The target is the bacterial large ribosomal subunit protein bL21: MYAIIEAKGFQFRVSPDDIIKIPYTEGKEGDKIRFDKVLFYHDGKKHVVGTPYIPGMYVEAEIVRHGREKKILVFRYIRRENMRRLKGHRQPFTEVKILKIAKEE

The starting binder is a nanobody, numbered sequentially along its chain: EVQLVESGGGLVQPGGSLRLSCAASGVTSSDYVMGWFRQAPGKGREFVATHLSEGGTDRTNYADSVKGRFTISRDNAGNSVYLQMNSLRAEDTAVYYCLFLPFPEDNPHLVYKYWGQGTQVTVSS

The site lies mostly on the target's strands. The nanobody's CDR3 runs alongside target F10 to R13, pairing backbone to backbone with Q11 and R13, while CDR2 and the framework meet the stretch from target F40 to T51. All structures and binding outcomes here are computed; none is measured. Each step edits the best design so far, called the parent sequence, and is compared with it.

The first step makes T50F in CDR2 and K113N in CDR3, and predicted binding is far weaker. In the parent, T50 hydrogen-bonds to target H47 and rests on V49, while K113 forms a salt bridge with target E6. Phenylalanine lacks the hydroxyl and asparagine lacks the charge, but the variant has no reliable pose to show which matters. Both edits are dropped.

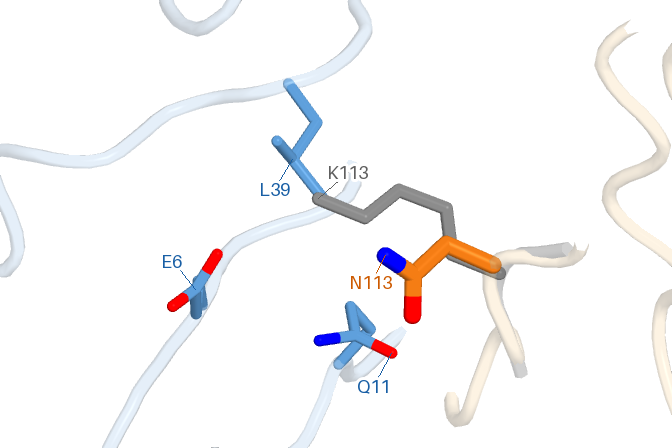
K113N overlaid on the parent's pose near target E6, Q11 and L39, with the old side chain gray, the new one orange and target residues blue. These views use one predicted model apiece and draw its polar contacts as dashes; some don't hold up in repeat predictions, and the text doesn't count them.

Next come V33I in CDR1 and R59D in CDR2, which are predicted to strengthen binding. I33 lies against target F40, as valine did. R59 lay against target H42 and K45, whereas D59 forms a salt bridge with K46 and hydrogen-bonds to the side chain and backbone of H47. An acid plausibly suits this lysine-bearing loop, although the step cannot separate the two edits. Both enter the parent sequence.

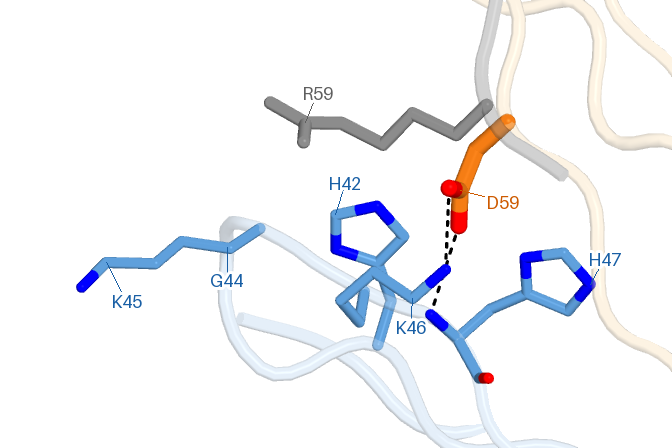
R59D beside target H42, K45, K46 and H47.

With L52I in CDR2 and F103L in CDR3, computed binding goes down. L52 touched target F40, H42 and H47, but isoleucine, which branches closer to the backbone, reaches only H47. The smaller L103 keeps target R13 and loses I4, and binder D59 also loses its salt bridge. Thinner packing is a likely cost, and the parent stays.

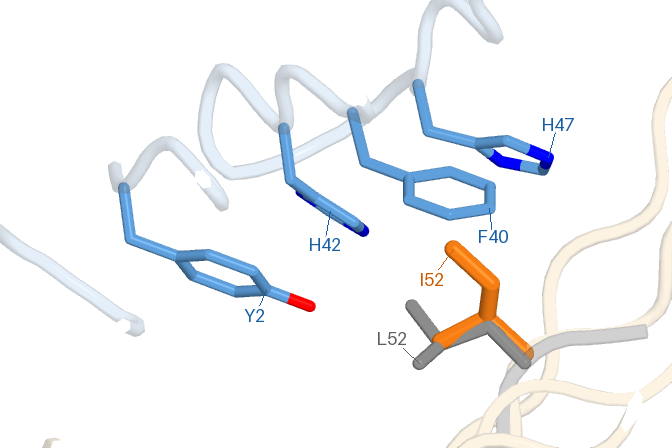
L52I near target F40, H42 and H47.

The CDR3 pair L101D and P108V is predicted to bind far worse. L101 sat against target I4, a nonpolar neighbor poorly suited to a charge. P108 only grazed target R13, but its ring may help shape the loop. No dependable pose emerges to test either idea, and the pair is discarded.

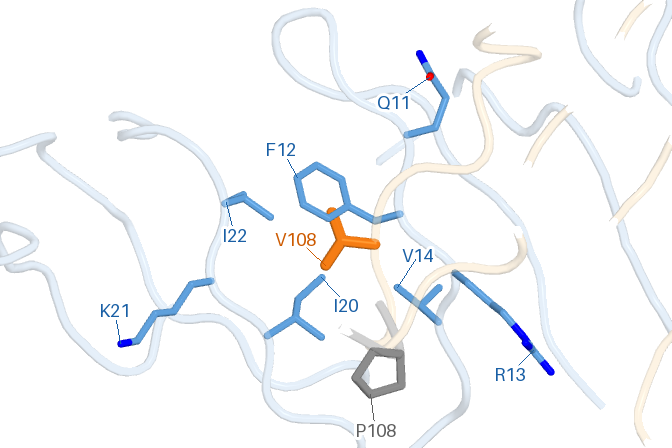
P108V overlaid on the parent's pose near target F12, R13 and I20.

E54H in CDR2 with V111H in CDR3 also weakens predicted binding sharply. E54 offered a hydrogen bond to target Y2 and a salt bridge to R13, and V111 paired its backbone with target Q11. Histidine removes the negative charge at one position and adds bulk at the other. The variant cannot be placed with confidence and is set aside.

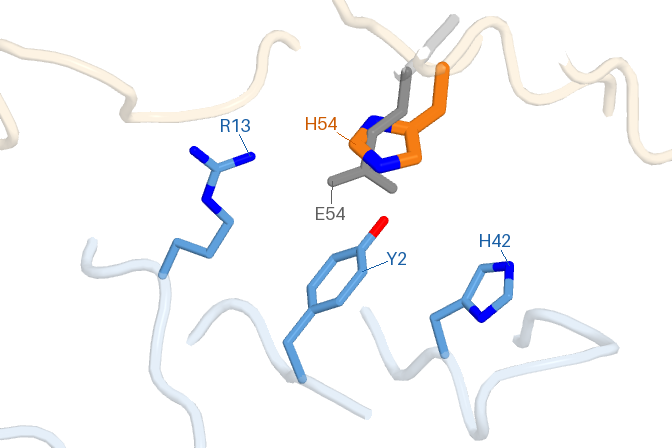
E54H near target Y2, R13 and H42.

Combining T50D with F103I makes the design underperform badly in silico. D50 keeps the hydrogen bond to target H47 but leaves V49, while I103 trades target I4 for Y2 and F40 and retains R13. Binder F47, in the framework, loses target V49 and T51. A charge beside this nonpolar patch may loosen it, and neither edit is kept.

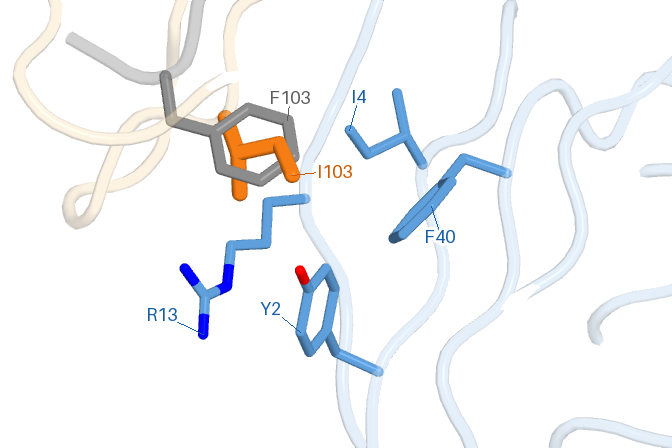
F103I near target Y2, I4, R13 and F40, with the parent overlaid on the new pose.

When F103I is paired with H109D in CDR3, computed binding drops steeply. H109 hydrogen-bonded to the backbone of target R13 and lay against D18 and I20. Aspartate would put one acid beside another, so repulsion is plausible, but there is no trustworthy pose and F103I may share the blame. The parent stands.

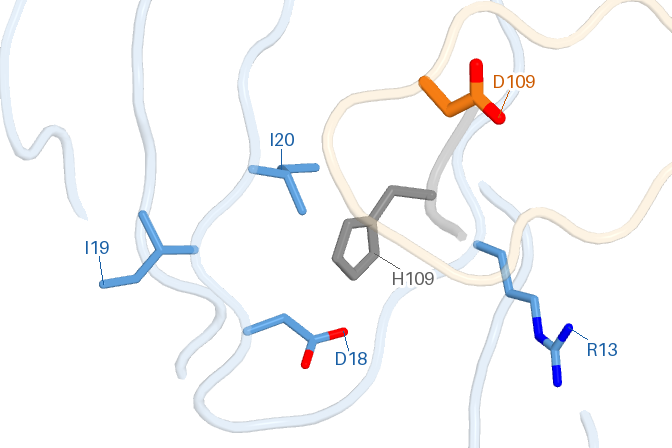
H109D overlaid on the parent's pose near target R13, D18 and I20.

D59F together with L110F in CDR3 leaves predicted binding about the same. F59 gives up the aspartate's salt bridge and hydrogen bonds and settles against target H42 and K45. F110 keeps the leucine's contacts with target F10 and F12 and adds F75. Extra packing may offset the polar losses, or both edits may be nearly neutral. They are not adopted.

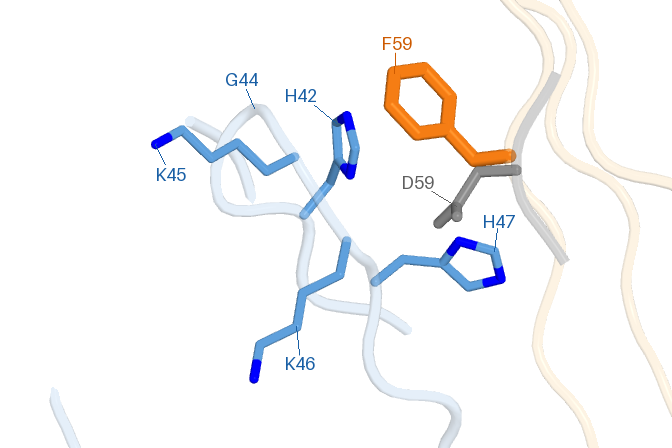
D59F beside target H42, K45, K46 and H47.

The following step, F103S with K113F, is predicted to weaken binding. Serine makes no lasting contact where phenylalanine covered target I4 and R13. F113 touches target I4, Q11 and L39, but the lysine's salt bridge to E6 and a backbone hydrogen bond to Q11 are gone. The new packing apparently falls short of these losses, so the parent is retained.

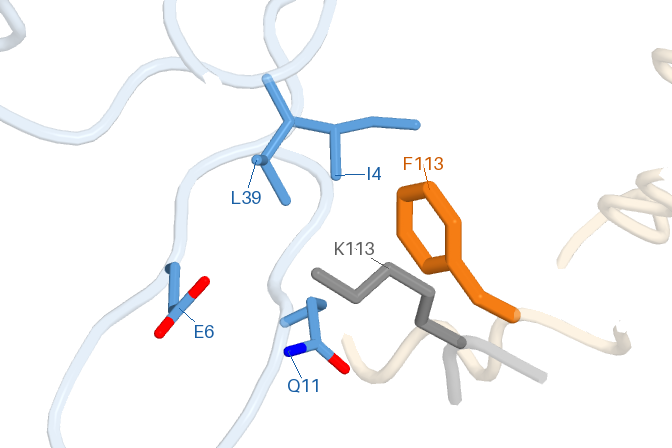
K113F among target I4, E6, Q11 and L39.

The neighboring CDR3 edits Y112D and K113Y underperform in silico. Y112 leaned on target F10, whereas aspartate merely brushes Q11. Y113 lies against target Q11 and L39 but loses the same two polar links as F113. Either loss, aromatic or polar, could explain the result, and both edits are left behind.

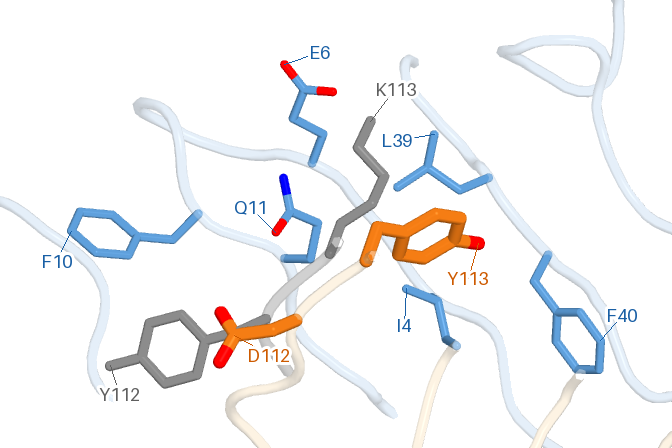
K113Y and Y112D near target E6, F10, Q11 and L39.

For D59R with K113Q, predicted binding is weaker. The restored arginine only skims the target from H42 to H47, in place of the aspartate's network of bonds. Q113 has just fleeting contact with target Q11 and L39. Two salt bridges disappear at once, a likely reason for the decline, and the parent is unchanged.

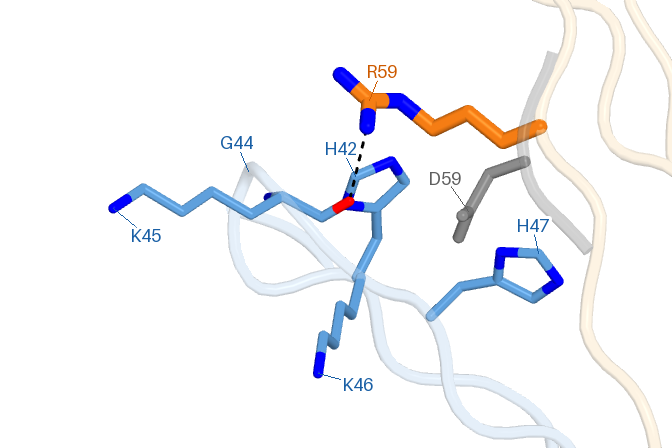
D59R beside target H42, G44, K45 and H47.

A step with Y32N in CDR1, D58G in CDR2 and L101W in CDR3 is predicted to bind better. Positions 32 and 58 have no stable target contact before or after. L101 touched only target I4, but tryptophan spreads across I4, Q11, L39 and F40 and hydrogen-bonds to Q11. Its broad ring and polar NH suit this largely nonpolar patch, though indirect help from the other edits cannot be excluded. All three are carried forward.

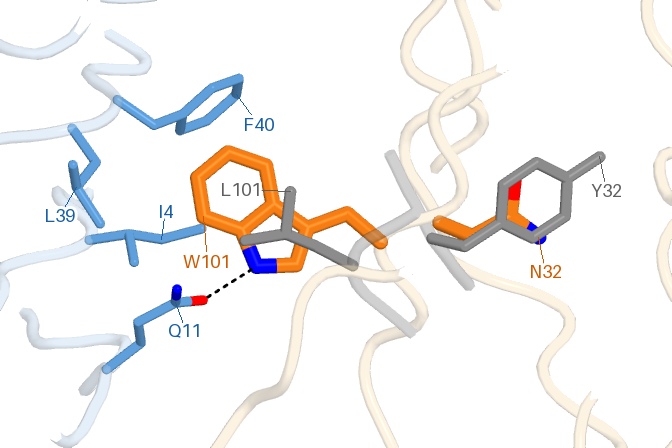
L101W and Y32N, shown with target I4, Q11, L39 and F40.

With G56S and T57G in CDR2, computed binding goes up. Neither original residue held steady contact. Now the backbone of S56 hydrogen-bonds to target Y2, and G57 grazes H42. Binder D59 gains a hydrogen bond to target H42, while binder E54 lets go of Y2. Moving the flexible glycine along by one position may let the loop settle differently. This becomes the parent sequence.

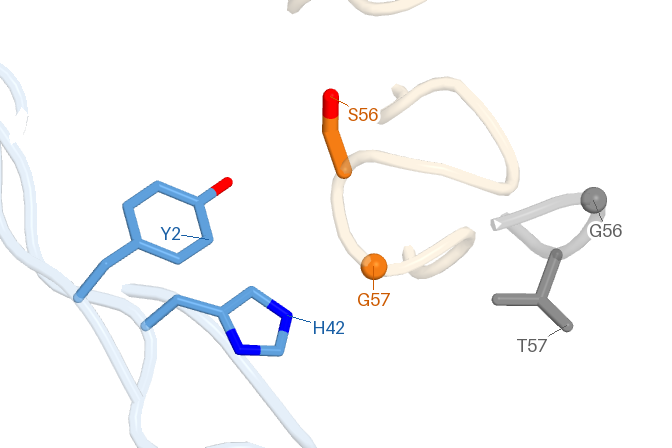
G56S and T57G near target Y2 and H42, with the previous parent overlaid on the new pose.

W101L with P108K is predicted to weaken binding greatly. Leucine cannot match the tryptophan's reach, and lysine replaces a proline whose backbone hydrogen-bonded to target R13. No credible pose results. Because earlier designs docked with L101, suspicion falls on P108K, which may relax the loop or repel target R13. Neither edit survives.

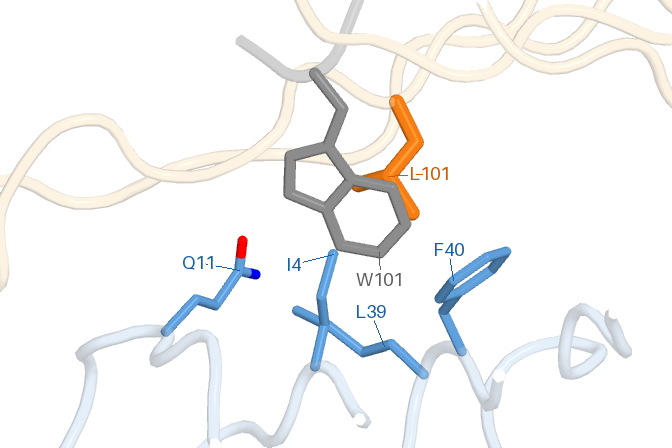
W101L near target I4, Q11, L39 and F40.

After T50M and D59N, the design is predicted to bind worse. Methionine touches target H47 and V49 but lacks the threonine's hydrogen bond. N59 still hydrogen-bonds to target H42 and H47, yet loses the aspartate's packing, including against K46, and its backbone partner shifts from H47 to K45. A looser hold around target H47 is a reasonable reading, and the parent remains.

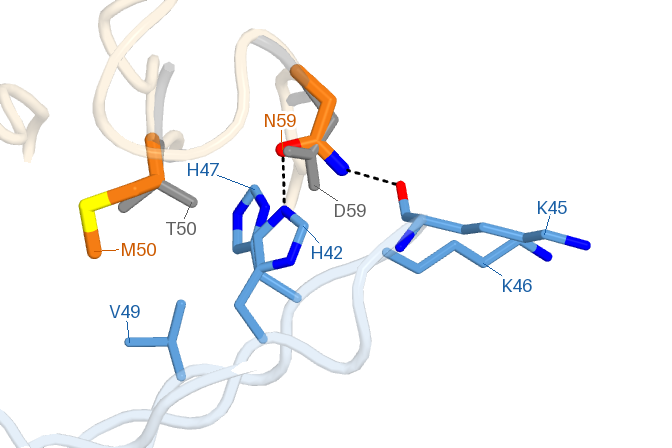
D59N and T50M near target H42, K45, K46, H47 and V49.

Pairing F103L with L110F lowers computed binding. L103 keeps target Y2 and R13 but again loses I4. F110 adds target F75 and Y77 to F10 and F12, while binder K113 loses its backbone hydrogen bond to target Q11. The wider contact at 110 evidently brings no net benefit in this pairing, and the edits are dropped.

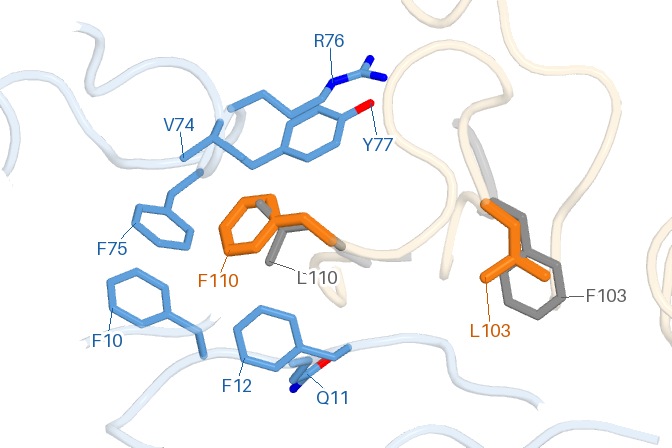
L110F and F103L, shown with target F10, F12, F75 and Y77.

The best design overall carries Y32N, V33I, G56S, T57G, D58G, R59D and L101W. It has a confidently modelled interface and is predicted to bind far better than the start: EVQLVESGGGLVQPGGSLRLSCAASGVTSSDNIMGWFRQAPGKGREFVATHLSEGSGGDTNYADSVKGRFTISRDNAGNSVYLQMNSLRAEDTAVYYCLFWPFPEDNPHLVYKYWGQGTQVTVSS

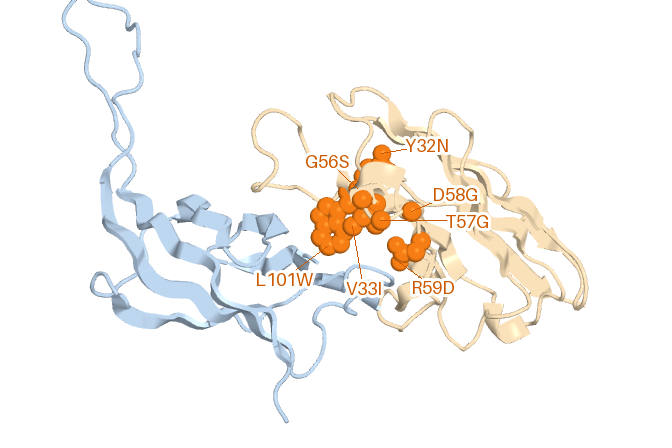
The final complex, with the target pale blue, the binder pale orange and side chains that differ from the start as orange spheres.

Against this target, the predictions favor a CDR3 that pairs with the backbone of target Q11 and R13 through binder V111 and H109, with P108 and K113 adding hydrogen bonds and L110 covering target F10 and F12. They favor large aromatics near target I4: tryptophan at binder 101, which also reaches target L39 and F40, and phenylalanine at 103. Around target H42 to V49, they favor a small hydroxyl side chain at binder 50, leucine at 52 and aspartate at 59, supported by framework F37, F47 and N61, although phenylalanine at 59 is tolerated alongside L110F.

The predictions argue against shrinking F103, replacing T50, P108 or K113, and placing acids beside the target's nonpolar patches or its D18. Since every step combines edits, these preferences describe recurring patterns and likely chemistry, with no single residue's contribution isolated.